# Fitting a nanobody to a head-tail connector protein

A lone tryptophan marks a largely helical site on the head-tail connector protein from Ruminobacter sp., sharing the surface with leucines, a methionine and several acidic side chains. Here a nanobody is modelled against that site, with each mutant built on the running best and compared with it. All structures and binding outcomes are computed, not measured.

The target, possibly one domain of the full protein: MSVTLEEIRLYLRVDGNSDDSLIETLKDSAEQLCSDILRNDDHDVLYGTKYGKAAVLYAINYMYEHRTEADWSALKKSLRAMLSGARRESF

The starting nanobody: QVQLVESGGGLVQPGRSLRLSCAASGYSFSRLALAWYRQAPGKQRELVASIASSGAANYADSVKGRFTISRDNGKNTVYLQMNSLKPEDTAVYYCNVYFSEYWGQGTQVTVSS

Folding the sequences together gives this model.
């Protein structure tokens, strides 16, 4: 059950659709980052994880607020904590 | 694991066109947001254009109306069509998985009269 554009708009508190292209890129990027942390590129696995949707929204908000000064290490640490227990071992 | 390889750069006269390509490999290219950045000597790297998995595109003001970003999911490739090129478009152009640390090596574009 992936996050919707409307849910993202509400979470970011943006009105209307003028930012929709940015929001779509934020969703794509947040989903990819979370999937990288899980070491599983299947979005059904991500959204099946207990806090997967919350992790995606957290990443979206972080990217929205920190577009030019992102601390990728700090963001990944927070996302790992949210996604713990669902991470797939890979070789 | 995503790898990005840019191509299509070169030397062109002002007013002419170039098309850049970025071939991606990795999981689920069709789900990635992709971006083109550029960096001129002595300047910071700047966003030129981005494209969502849906095809929704965004552009820097300096290139709006002249540049078009597009994607071909069947070829795992993102493109930057650059029309009406100006000397100030001279830069190394980089492909990037948008909002990530995955970058290509860059391709040089030189617009010289």
């Amino acid at each position: 059950m992936s996050v919707t554009l409307e849910e993202i708009r509400l979470y970011l508190r943006v009105d209307g659709n003028s930012d929709d292209s940015l929001i779509e890129t934020l969703k794509d990027s947040a989903e990819q980052l979370c999937s990288d942390i899980l070491r599983n590129d299947d979005h059904d696995v991500l959204y099946g994880t207990k806090y997967g949707k919350a992790a995606v929204l957290y990443a979206i908000n972080y990217m929205y607020e920190h577009r030019t000064e992102a601390d990728w290490s700090a963001l990944k640490k927070s996302l790992r904590a949210m996604l713990s227990g669902a991470r797939r071992e890979s070789f | 694991q995503v790898q990005l390889v840019e191509s299509g750069g070169g030397l062109v006269q002002p007013g002419r066109s170039l098309r850049l390509s970025c071939a991606a490999s990795g999981y689920s290219f069709s789900r990635l947001a992709l971006a083109w950045y550029r960096q001129a000597p002595g300047k910071q790297r700047e966003l030129v254009a981005s494209i969502a998995s849906s095809g929704a595109a965004n552009y820097a003001d300096s290139v709006k109306g002249r540049f078009t970003i597009s994607r071909d999911n069947g070829k795992n490739t993102v493109y930057l069509q650059m029309n009406s090129l100006k000397p100030e478009d001279t830069a190394v152009y980089y492909c990037n998985v948008y909002f990530s640390e995955y970058w290509g090596q860059g391709t040089q574009v030189t617009v010289s009269s």

Numbering runs sequentially along each chain, without an antibody scheme. The nanobody's first binding loop, CDR1, starts beside target Gln32, Asp41 and His43. CDR2 follows the target helix from Ser21 to Asp28, and CDR3 reaches toward target Met63 and the tryptophan, Trp72.

1. Ala33Leu enlarges a CDR1 residue nestled against target Thr25 and Asp28. Due to this substitution, the predicted interaction is severely undermined. The mutant cannot be placed reliably on the target, probably because a space that suits a methyl group cannot hold leucine.

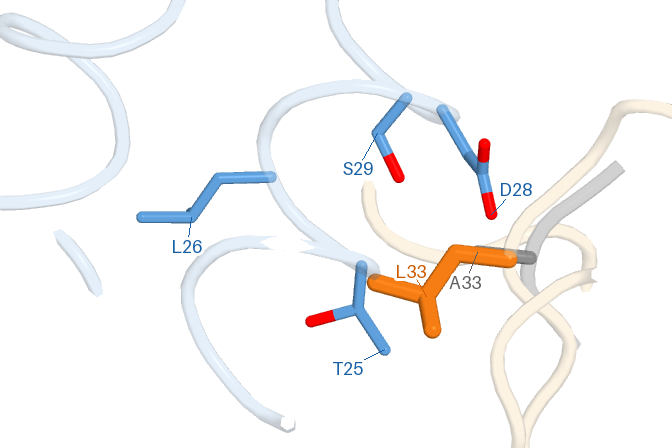
Ala33Leu is overlaid on the earlier pose near target Thr25 and Asp28, with the old side chain gray, the new one orange and target residues blue. Dashes in these pictures mark polar contacts in a single prediction; the discussion ignores those that don't recur across predictions.

2. Leu32Ile reshapes a CDR1 side chain resting on target Gln32. According to the prediction, this mutant binds about as well as the running best. Isoleucine keeps the contact, while binder Tyr27 gains contact with target Gln32 and a hydrogen bond to Asp36, without evident benefit.

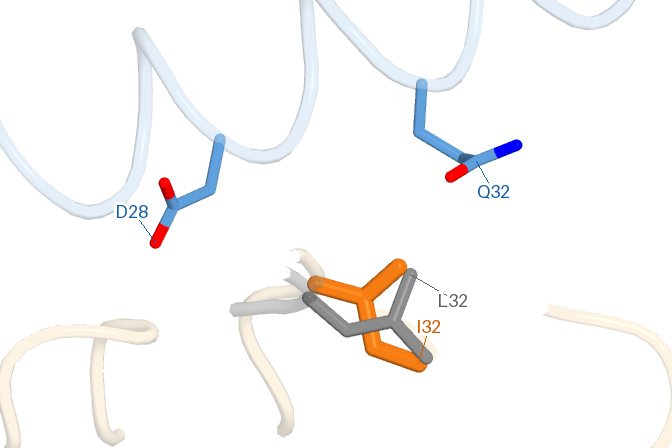
Leu32Ile is shown with target Asp28 and Gln32.

3. Arg31Lys replaces a CDR1 arginine that hydrogen-bonds to the backbone of target Asp41 and leans on His43. Modelled engagement is comparable to the running best. Lysine loses His43 but keeps the bond, suggesting that another long, positive donor can serve. Binder Tyr27 again reaches target Gln32 and Asp36.

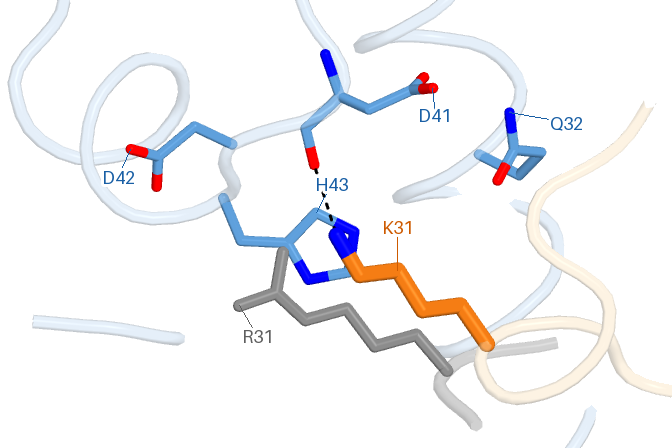
Arg31Lys is shown with target Gln32, Asp41 and His43.

4. Tyr27Ser removes a CDR1 ring lying against target Asp41. The predicted interaction is essentially undisturbed. Serine makes no lasting contact and a few contacts shift elsewhere, so the ring seems to contribute little in this arrangement.

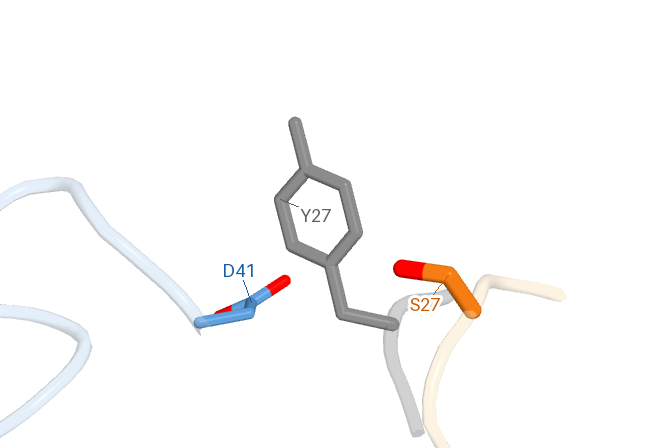
Tyr27Ser is shown with target Asp41.

5. Leu32Tyr+Ala56Ile enlarges a CDR1 residue touching target Gln32 and a CDR2 residue touching target Ser21. According to the prediction, this mutant binds worse than the running best. Both contacts survive and isoleucine also reaches target Glu24, but binder Ser54 loses its hydrogen bond to that glutamate. Crowding in CDR2 is plausible, though either substitution could be responsible.

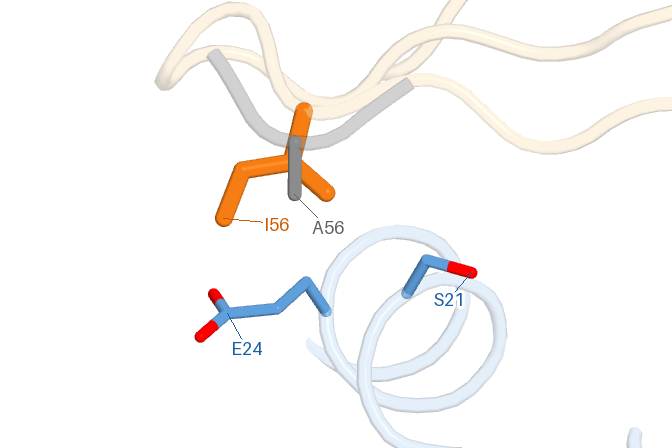
Ala56Ile is shown with target Ser21 and Glu24.

6. Ser100Gln lengthens a CDR3 residue that just brushes target Trp72. Computed engagement is reduced relative to the running best. Glutamine adds a hydrogen bond to the backbone of target Ser29, which may not repay the cost of confining a flexible polar side chain.

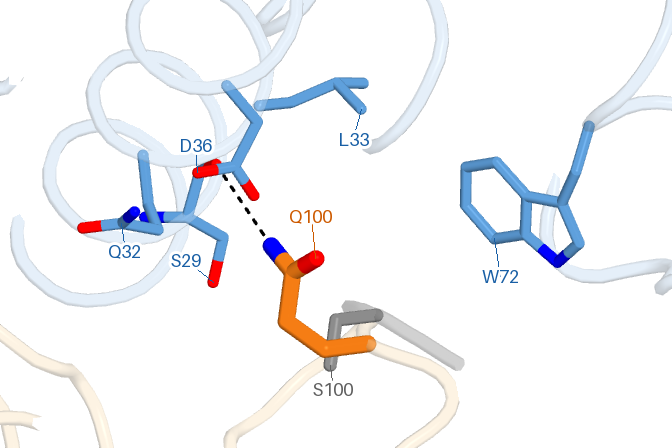
Ser100Gln is shown with target Ser29, Gln32 and Trp72.

7. Ser28Tyr replaces a CDR1 serine hydrogen-bonded to target Asp41. The modelled interaction is largely undisturbed. Tyrosine finds no stable partner, suggesting that the serine's bond is dispensable.

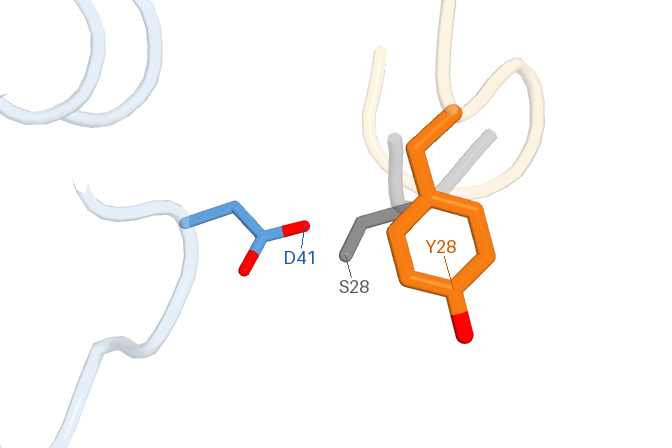
Ser28Tyr is shown with target Asp41.

8. Ser53Ile changes a CDR2 serine that hydrogen-bonds to target Asp28 through both backbone and side chain. The prediction has this mutant binding far worse than the running best, which is still the starting design. No dependable bound arrangement emerges, likely because a bulky hydrocarbon now faces the carboxylate in place of a hydroxyl.

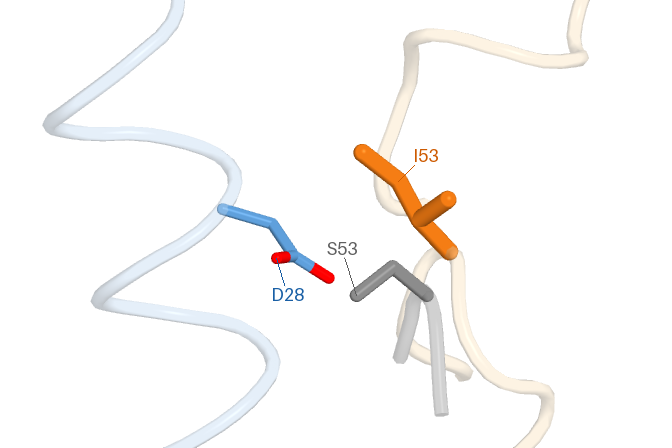
Ser53Ile is shown with target Asp28.

9. Ser28Gln returns to the serine bonded to target Asp41. Due to this substitution, the predicted interaction is reinforced, and the mutant becomes the running best. Glutamine has no steady partner, but binder Tyr27 now lies against target Gln32 and Asp36 and hydrogen-bonds to the latter. The benefit may be indirect, although similar contacts bring no gain in mutants 2 and 3, so they do not fully explain it.

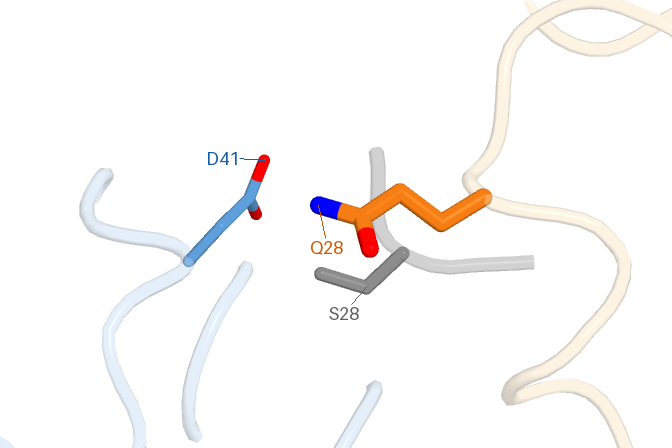
Ser28Gln is shown with target Asp41.

10. Phe99Tyr+Tyr102Phe changes two CDR3 rings. Phe99 touches target Leu22, Leu26, Ser29, Met63 and Arg67, while Tyr102 has no regular contact. This mutant is predicted to bind better than the running best and replaces it. Tyr99 sits against target Met63, His66, Ala70 and Trp72 and hydrogen-bonds to the His66 backbone; Phe102 only grazes target Asp36. The new hydroxyl may anchor the ring, but neither substitution is tested alone.

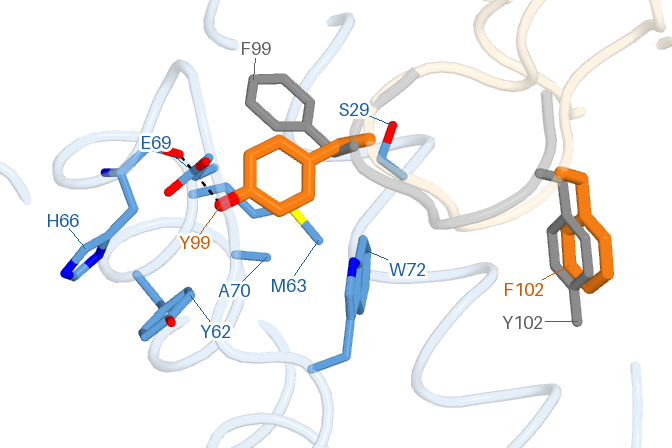
Phe99Tyr+Tyr102Phe is shown with target Met63, His66, Ala70 and Trp72.

11. Tyr98Thr shrinks a CDR3 residue that covers target Thr25 and bonds through its own backbone to target Ser29. Predicted engagement falls far below the running best. The backbone bond remains, but binder Tyr99 leaves target His66 and Ala70 for Leu22, Thr25 and Leu26, apparently drifting into the vacated space.

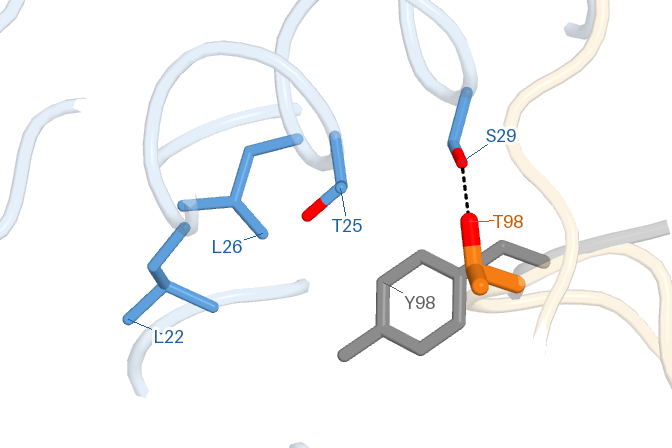
Tyr98Thr is shown with target Leu22, Thr25, Leu26 and Ser29.

12. Tyr27Ile+Leu32Met alters two CDR1 residues touching target Gln32, with the tyrosine also bonded to target Asp36. Due to the pair, the computed interaction is badly undermined. Methionine keeps its contact, isoleucine holds none, and binder Tyr99 slips from target His66. Losing the now engaged Tyr27 could explain the drop, but methionine may share the blame.

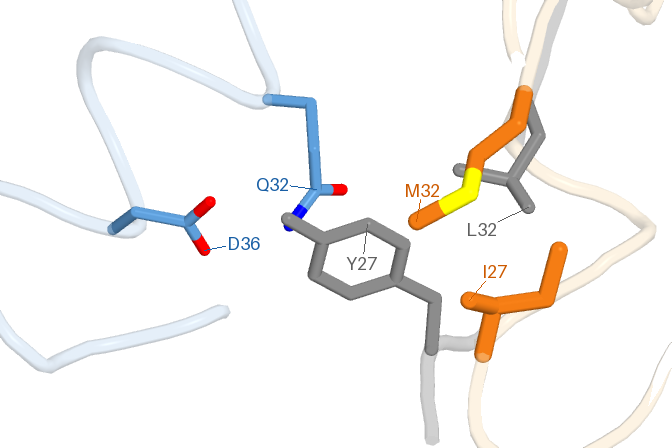
Tyr27Ile+Leu32Met is shown with target Gln32 and Asp36.

13. Arg31Ser+Glu101Met removes two charges: the arginine meets target Asp41 and His43, while the CDR3 glutamate touches target Trp72 and forms a salt bridge with Lys76. According to the prediction, this mutant binds far worse than the running best. Serine only skims target Asp28 and Gln32, and methionine retains just Trp72. Polar links vanish from two loops at once, a likely cause.

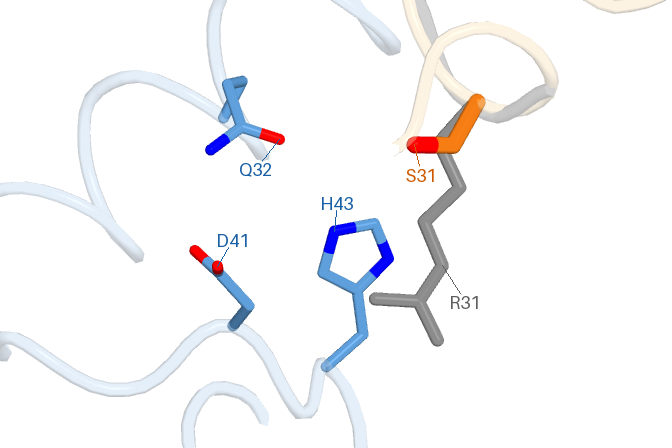
Arg31Ser is shown with target Gln32, Asp41 and His43.

14. Asn58Leu changes a CDR2 residue resting on target Ser21. Modelled engagement improves, making this the running best. Leucine keeps that contact and adds target Leu22, whose nonpolar side chain probably suits it better than an amide.

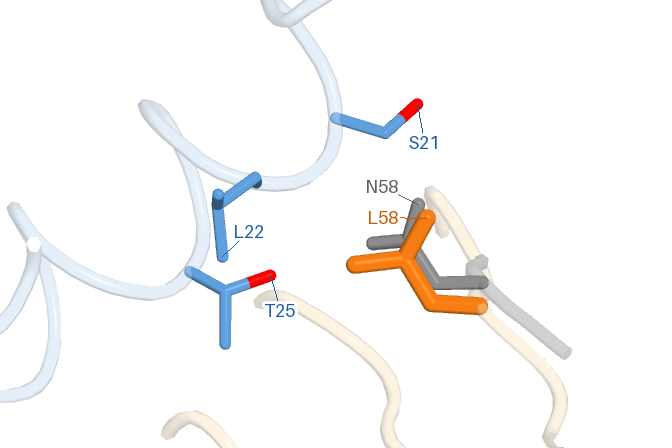
Asn58Leu is shown with target Ser21, Leu22 and Thr25.

15. Ala52Ser adds a hydroxyl where CDR2 meets target Glu24 and Thr25. The predicted interaction is about the same, so alanine stays. Serine keeps both contacts and hydrogen-bonds to Glu24, perhaps only replacing bonds otherwise made with water.

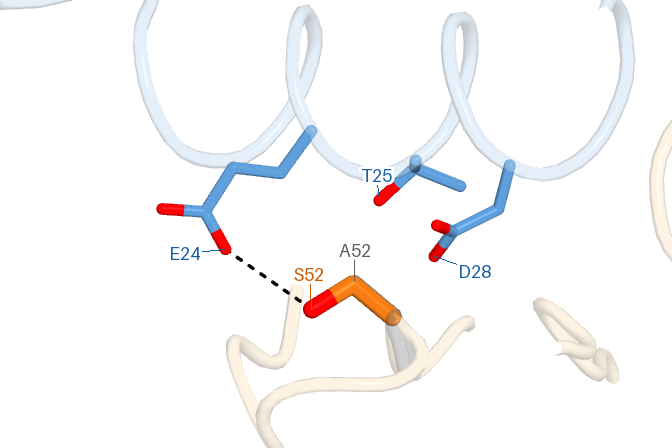
Ala52Ser is shown with target Glu24, Thr25 and Asp28.

16. Arg31Ser, alone this time, shortens the residue reaching target Asp41 and His43. The mutant is predicted to bind worse than the running best. Serine appears too short for either contact and merely grazes target Asp28 and Gln32. The larger drop in mutant 13 hints that binder Glu101 also matters, though the backgrounds differ.

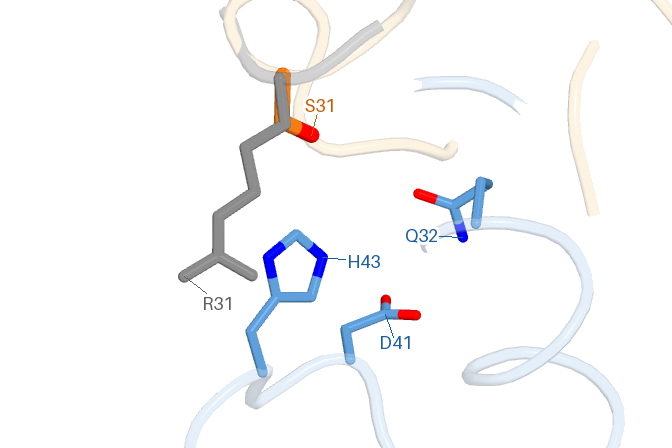
Arg31Ser is shown beside target Gln32, Asp41 and His43.

17. Tyr98Gln puts a flexible amide in place of the ring over target Thr25. Computed engagement is sharply reduced relative to the running best. As with threonine, the backbone bond to target Ser29 persists while binder Tyr99 abandons target His66 and Ala70. Both results suggest that the ring covers the helix and keeps its neighbour in place.

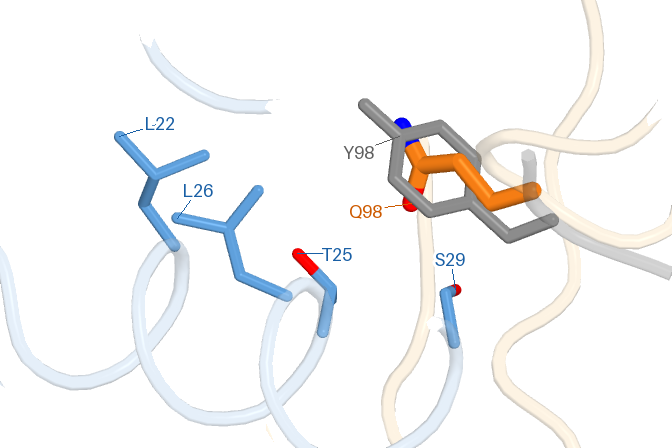
Tyr98Gln is shown with target Leu22, Thr25, Leu26 and Ser29.

The best design overall carries Ser28Gln+Asn58Leu+Phe99Tyr+Tyr102Phe. It is predicted to bind far better than the start, with a confidently modelled interface.

Its sequence: QVQLVESGGGLVQPGRSLRLSCAASGYQFSRLALAWYRQAPGKQRELVASIASSGAALYADSVKGRFTISRDNGKNTVYLQMNSLKPEDTAVYYCNVYYSEFWGQGTQVTVSS

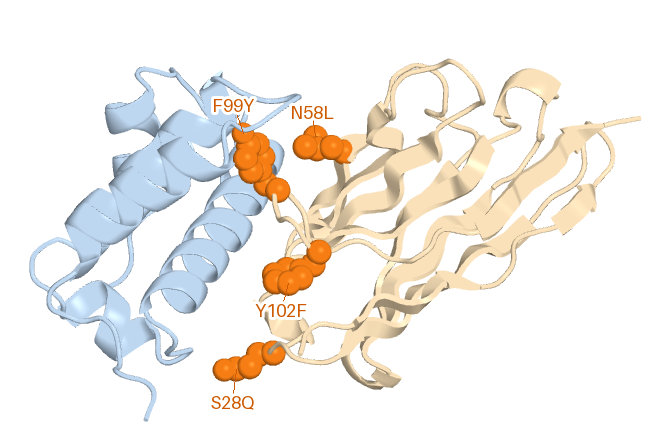
The final complex is shown with the target pale blue, the binder pale orange and the side chains that differ from the start as orange spheres.

So what does this target want? Along its helix from Ser21 to Ser29, the predictions favor small residues where the binder comes close: alanine at 33, alanine or serine at 52, and serines at 53 and 54 to bond with target Asp28 and Glu24. Beside them, they favor leucine at binder position 58 against target Leu22 and an aromatic ring at 98 over target Thr25.

Elsewhere on the binder, they favor a long, positive donor at 31 and glutamine at 28, which seems to act indirectly. With support only from paired substitutions, they also favor Tyr99 reaching target His66 and Trp72, Tyr27 once it engages target Asp36, and Glu101 opposite target Lys76.

The predictions argue against bulk at binder positions 33 and 53, losing the ring at 98, serine at 31 and glutamine at 100. An extra hydrogen bond alone does not guarantee stronger predicted binding.